Interviewer: The target is UPF0102 protein BH708_18805, from Actinomycetota: MTTAELGRAGEDLAAEHLVACGWQIIERNLQLSQGELDIVALAHTTLVFVEVKTRRTFVTGVPQAAVTTAKLRRLRRLAGEYLMERSTPHRDVRVDVIGVHAHLDGTFSLEHLEAV

The starting design is a 94-residue minibinder: FKAMLTYKVGNSLFFYFKPDDGSTEEEDERYRKRLKRLIKIAEEYFEEYKDASPEEKEAVIEKVKKRFPDSISSLRRVLTTIGFLDTEYKRQQQ

Here is the predicted structure of the unmutated complex.
Amino acid sequence: MTTAELGRAGEDLAAEHLVACGWQIIERNLQLSQGELDIVALAHTTLVFVEVKTRRTFVTGVPQAAVTTAKLRRLRRLAGEYLMERSTPHRDVRVDVIGVHAHLDGTFSLEHLEAV
Amino acid sequence: FKAMLTYKVGNSLFFYFKPDDGSTEEEDERYRKRLKRLIKIAEEYFEEYKDASPEEKEAVIEKVKKRFPDSISSLRRVLTTIGFLDTEYKRQQQ
């Protein structure tokens, strides 16, 4: 599986996970003037901006966190742009990160970090 | 894919998925029990890991590697779970 195929599979798994939680997917891979939002979803009345990071696991050590302070700031800026340009009903907004770990045996682990 | 187990710490969730492979309920339950055991093992090592120096953290990782000499899949799941626990622990301190 290529790196691009892995990223698509991880994002698909993340989207399936959110739907299984009862969330409504509003946008995927939304291009805005300042960049791309991976997933925009509604968790009841909370509009959630979700960044998805997929990677293969190796036995070298504990996996590093996928999101830096700079990337998080950028993600919050993109969320602000969305809110200025779209009228999706909501009471709250939140930014989440989903890390998808692809294992060599074909299984996946998914960590969902709420309110980053 | 089929969700086998959900593990929650604070406001964060960690999920274990496998392919839809036609497994029986008995096979799935055996797999869930194995995952629960690995999570408990990861929690035990994490207690030693969480406030350790960089050198001590490396020593914990080496202990985990030695604990699972014949199962790369178990090793990866334990290390990945330790990573999840560490991320959530650091978030709670801020």

Where do they meet?

Designer: The binder's second strand pairs with the target's strand at Phe108, Leu110 and His112. The binder's helices cover the target's loop from Thr57 to Val62 and reach its Asp105 and Leu113. All structures and outcomes here are computed, not measured. Each trial is compared with the template, the best design so far.

Interviewer: What does F15K/T87F do?

Designer: Predicted binding is weaker. In the template, binder Phe15 rests against target His17 and Leu110, and binder Thr87 against target Leu113. The variant cannot be placed reliably, and neither mutation can be blamed alone.

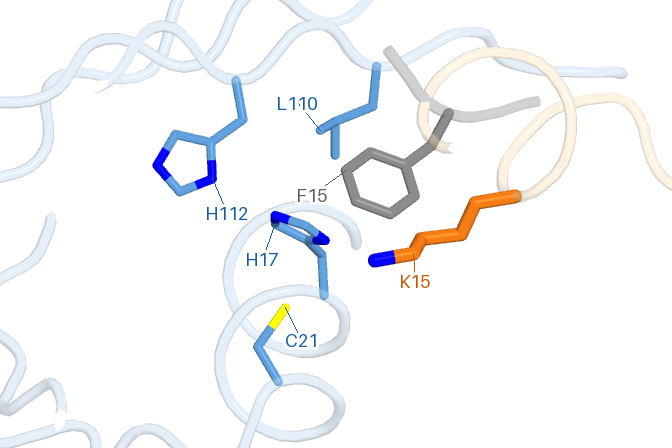
F15K overlaid on the template's pose, old side chain gray and new orange, with target His17, Cys21, Leu110 and His112 in blue. The close-ups each come from a single predicted structure, whose polar contacts are dashed; the text goes by what most predictions agree on, which may be fewer bonds.

Interviewer: And F84R, in the third helix?

Designer: It is predicted to impair binding. Binder Phe84 lies against target Glu111 and Leu113, while the arginine variant has no dependable pose. This patch probably prefers a nonpolar partner, despite the glutamate.

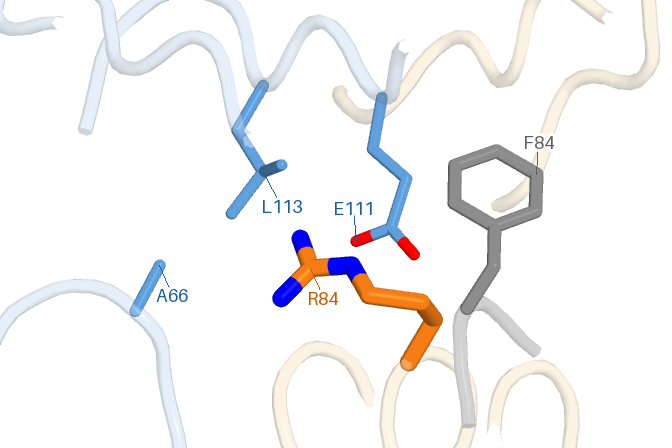
F84R beside target Ala66, Glu111 and Leu113.

Interviewer: What about F15D/I61F?

Designer: Predicted binding is weaker, and the pose uncertain. Aspartate brings charge toward target Leu110, while phenylalanine adds bulk where binder Ile61 meets target Gly61 and Val62. Either could be responsible.

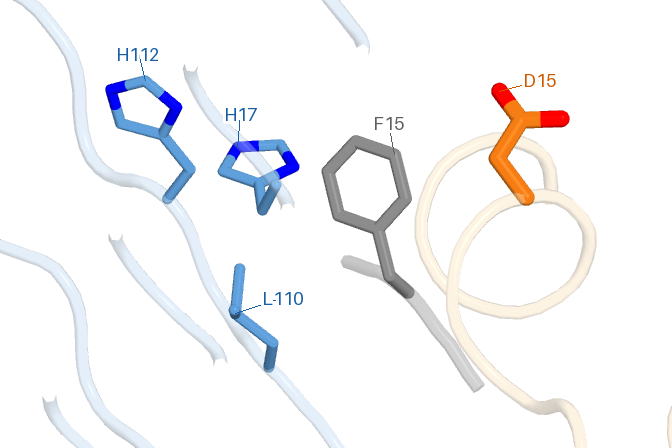
F15D overlaid on the template's pose, with target His17, Leu110 and His112.

Interviewer: How does F17Y fare, on the pairing strand?

Designer: Predicted binding is about the same. Tyrosine keeps the backbone hydrogen bond to target Phe108 and the packing against target Leu13 and Leu110, though not against Phe108. The template stays.

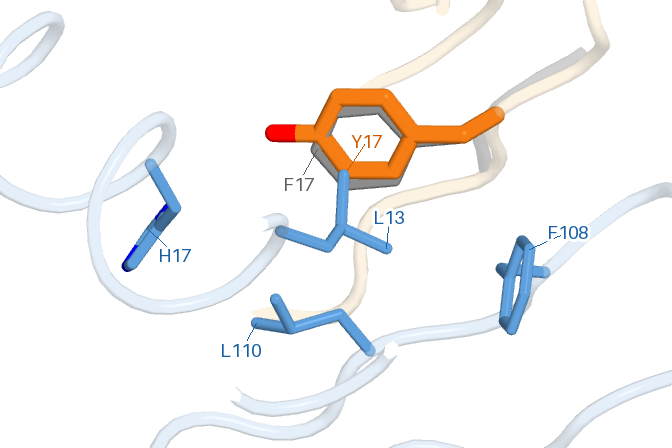
F17Y among target Leu13, His17, Phe108 and Leu110.

Interviewer: And F15V?

Designer: Predicted binding is much stronger, and this becomes the template. Valine gives up target His17 but keeps both the packing and the backbone bond with Leu110. Binder Asn11 and Ser12 now reach target Glu114, although binder Arg76 loses its bond to target Thr57. A compact, nonpolar, strand-favoring residue may let the strands settle together better.

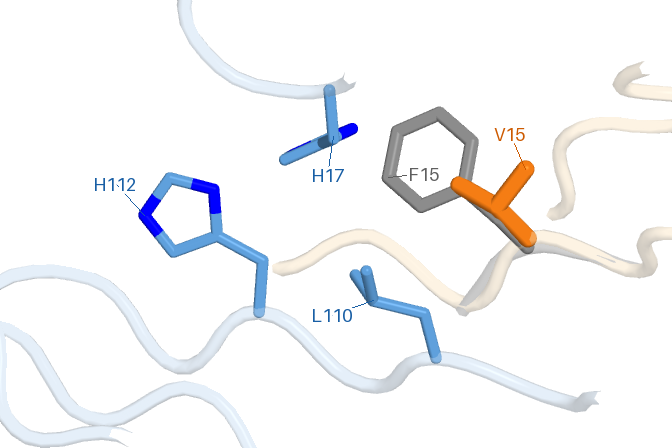
F15V beside target His17, Leu110 and His112.

Interviewer: What happens next door with F14L?

Designer: It is predicted to impair binding. Binder Phe14 spans target His101, Ser109, Leu110 and Glu111, whereas leucine holds only Glu111. In this template, the ring's broad coverage seems useful.

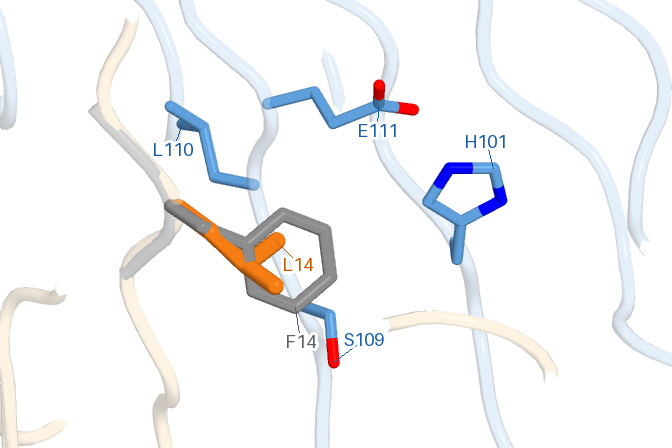
F14L with target His101, Ser109, Leu110 and Glu111.

Interviewer: And E88F, in the third helix?

Designer: Predicted binding is much weaker. Binder Glu88 only grazes target Leu113, and phenylalanine finds no lasting partner. Binder Ser12 loses its bond to target Glu114, but the contacts hardly explain so large a drop.

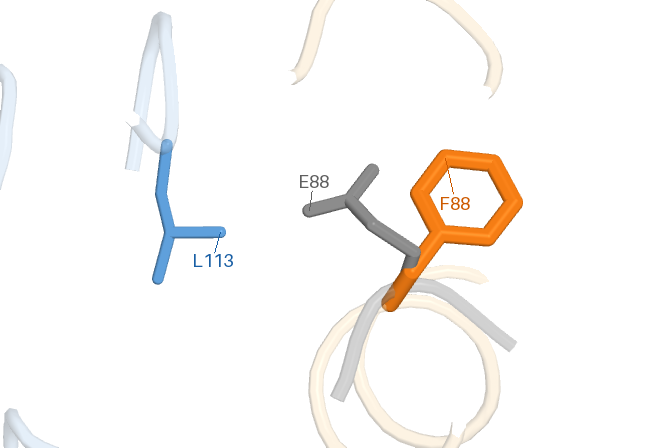
E88F near target Leu113.

Interviewer: What does F14L/Y49V give?

Designer: Much weaker predicted binding. Leucine again keeps only target Glu111, and valine loses the contact that binder Tyr49, in the first helix, makes with target Val62. Since F14L alone costs less, shortening Tyr49 probably adds to the damage.

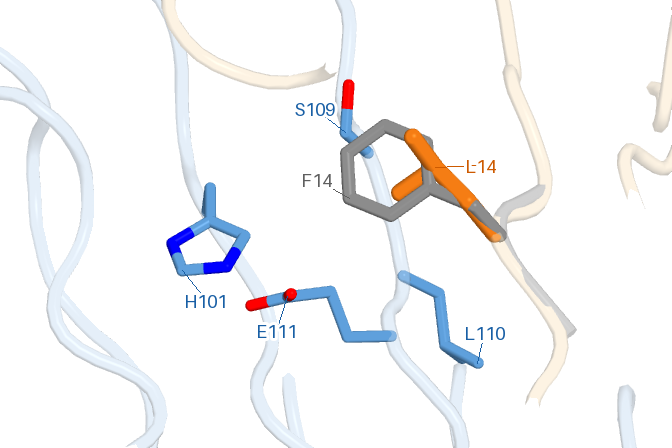
F14L facing target His101, Ser109, Leu110 and Glu111.

Interviewer: How about Y16F/R76E?

Designer: The pair is predicted to improve binding, and both mutations are carried forward. Either ring at binder position 16 merely brushes target Phe108 and Ser109. In the third helix, Glu76 keeps arginine's contacts with target Thr57, Val59 and Leu104, adding His103 and a hydrogen bond to the Leu104 backbone. That may outweigh the like charge of nearby target Asp105, but neither mutation is isolated.

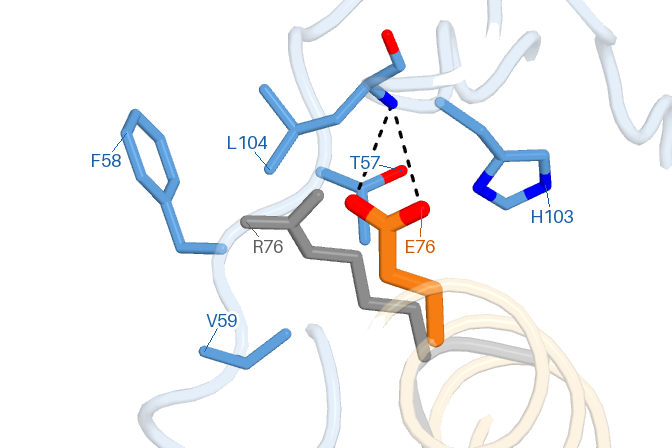
R76E among target Thr57, Phe58, Val59, His103 and Leu104.

Interviewer: And L13T/F14L?

Designer: Predicted binding is stronger, so both join the template. Binder Thr13 retains the backbone bond to target His112, while Leu14 only skims the strand that phenylalanine pressed against. Some packing on target Gly61 and Leu113 goes, but binder Asn11 gains a backbone bond with target Glu114, and binder Phe16 and Ile72 meet target Ser109 and Leu104, respectively. Threonine may favor longer strand pairing, though the template has also changed since F14L appeared alone.

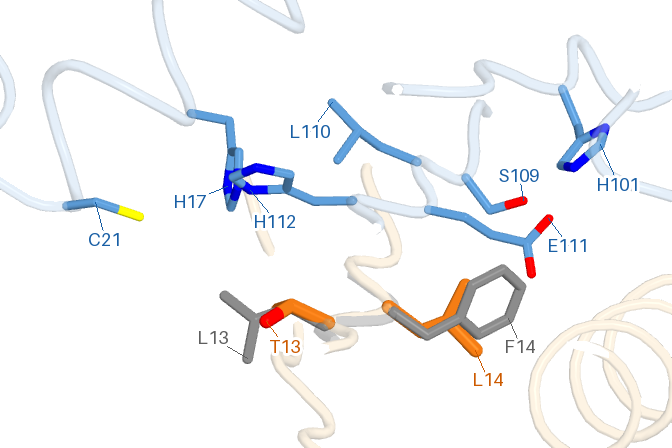
L13T/F14L with target His17, Cys21, His101 and Ser109 through His112.

Interviewer: What does T87L do?

Designer: Predicted binding is essentially unchanged. This third-helix position trades target Leu113 for Ala65, apparently an even exchange, and the template keeps threonine.

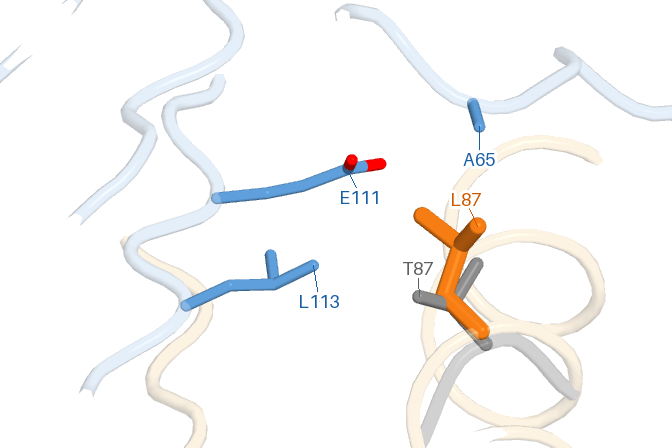
T87L near target Ala65, Glu111 and Leu113.

Interviewer: And N11H/R91M?

Designer: Predicted binding stays level, so neither is kept. Histidine preserves the binder loop's backbone bond to target Glu114. Methionine gives up binder Arg91's bond to that residue and only grazes target Leu113, suggesting the arginine's contacts are dispensable here.

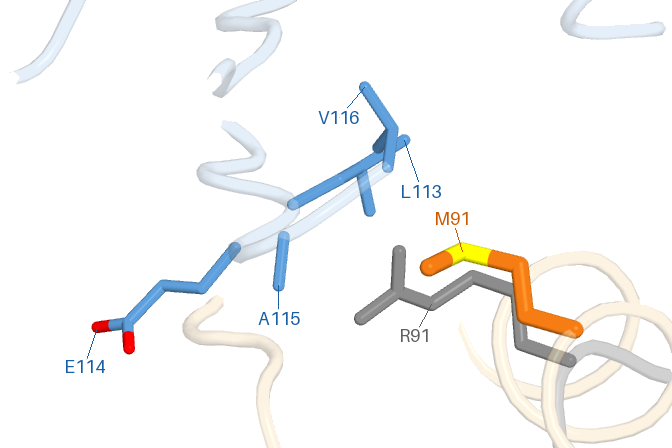
R91M beside target Leu113, Glu114, Ala115 and Val116.

Interviewer: What about R77T, in the third helix?

Designer: It leaves predicted binding much the same and is not adopted. Binder Arg77 forms a salt bridge with target Asp105 and a hydrogen bond with Thr107. Threonine makes neither, though a new contact between binder Thr80 and target His103 may compensate.

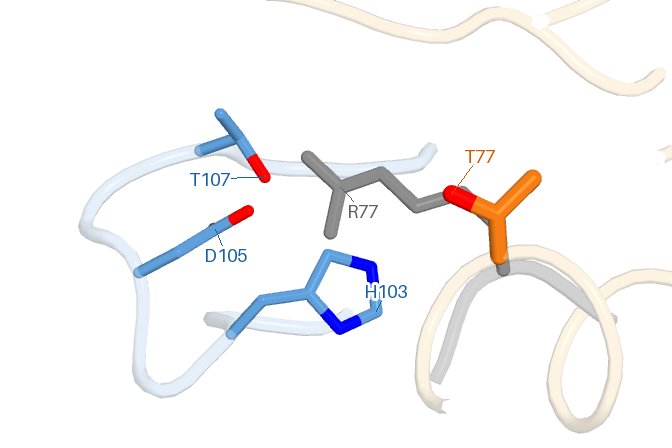
R77T near target His103, Asp105 and Thr107.

Interviewer: And R77T/T80K?

Designer: Predicted binding is much weaker. Binder Thr80 sits lightly against target Pro63, His101, His103 and Ser109, whereas lysine finds no stable contact. The binder shifts, bringing its Thr77 onto target Phe58 and pulling its Tyr49 and Ile61 off target Val62. Since R77T alone is neutral, the lysine is the likely cause, perhaps too long or too charged for that space.

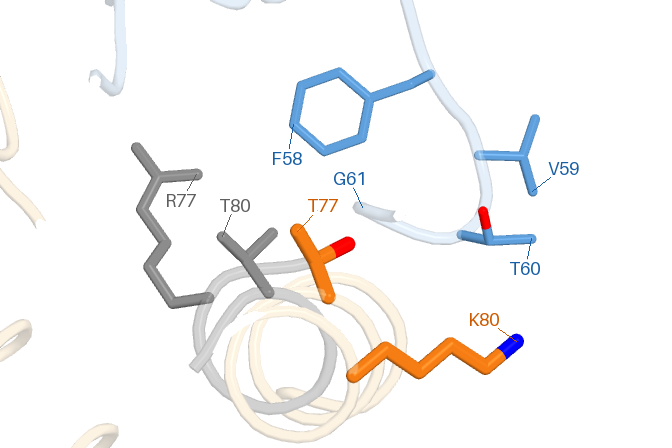
R77T/T80K with the old binder overlaid on the new pose, beside target Phe58, Val59, Thr60 and Gly61.

Interviewer: How does I61E fare, in the second helix?

Designer: Predicted binding holds steady. Glutamate keeps isoleucine's contact with target Val62, bonds to its backbone and touches Gly61. The cost of taking a charge out of water may cancel those gains. Isoleucine stays.

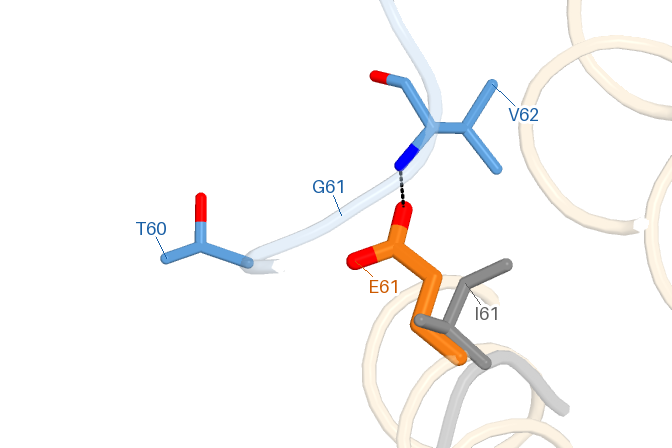
I61E against target Thr60, Gly61 and Val62.

Interviewer: And F17Y/K65R?

Designer: Predicted binding is comparable, so the template stands. Tyrosine reproduces phenylalanine's contacts, and in the second helix, arginine bonds to the backbone of target Val59 as well as lysine's partner, Thr60. Binder Phe1 loses target Leu13. These conservative swaps appear tolerated together.

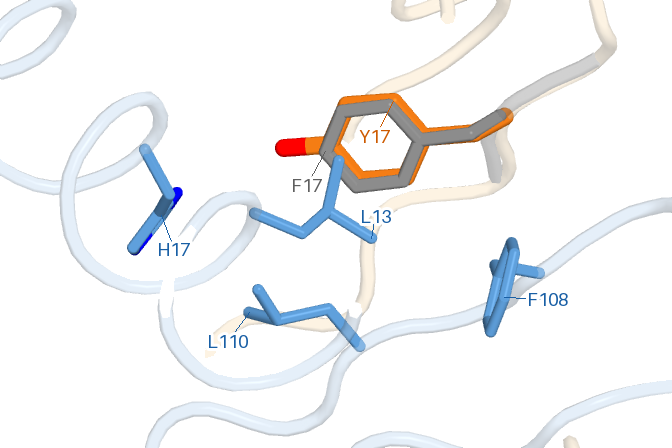
F17Y beside target Leu13, His17, Phe108 and Leu110.

Interviewer: Which design ranks highest overall?

Designer: The one carrying L13T/F14L/F15V/Y16F/R76E, with a confidently modelled interface and much stronger predicted binding than the start: FKAMLTYKVGNSTLVFFKPDDGSTEEEDERYRKRLKRLIKIAEEYFEEYKDASPEEKEAVIEKVKKRFPDSISSLERVLTTIGFLDTEYKRQQQ

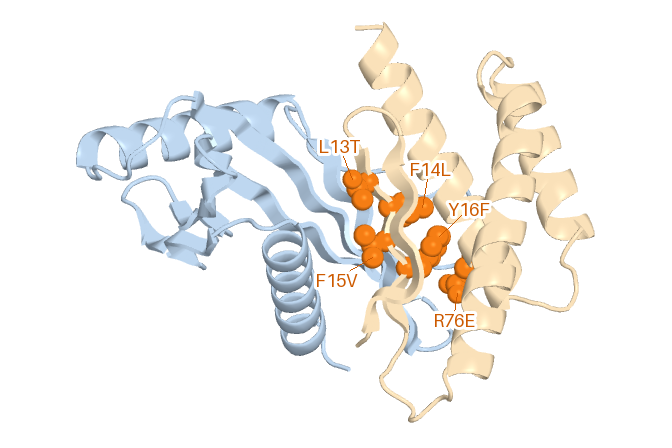
The final complex, target pale blue and binder pale orange, with side chains that differ from the start as orange spheres.

Interviewer: So what does this target want from a binder?

Designer: The predictions favor backbone pairing from binder positions 11, 13, 15 and 17 to target Glu114, His112, Leu110 and Phe108. Compact, nonpolar valine at 15 gives the clearest gain, and either phenylalanine or tyrosine suits 17. Leucine at 14 is favored only in company, with Thr13 in a template already holding Phe16 and Glu76.

On the binder's helices, they favor a large ring at 49 reaching target Val62, a nonpolar ring at 84, a small residue at 80, and glutamate at 76 when paired with Phe16. Positions 61, 65, 77, 87 and 91 tolerate some change, and extra hydrogen bonds need not help. The predictions argue against lysine at 80, arginine at 84, phenylalanine replacing Glu88 and probably charge at 15, though that appears only alongside other mutations.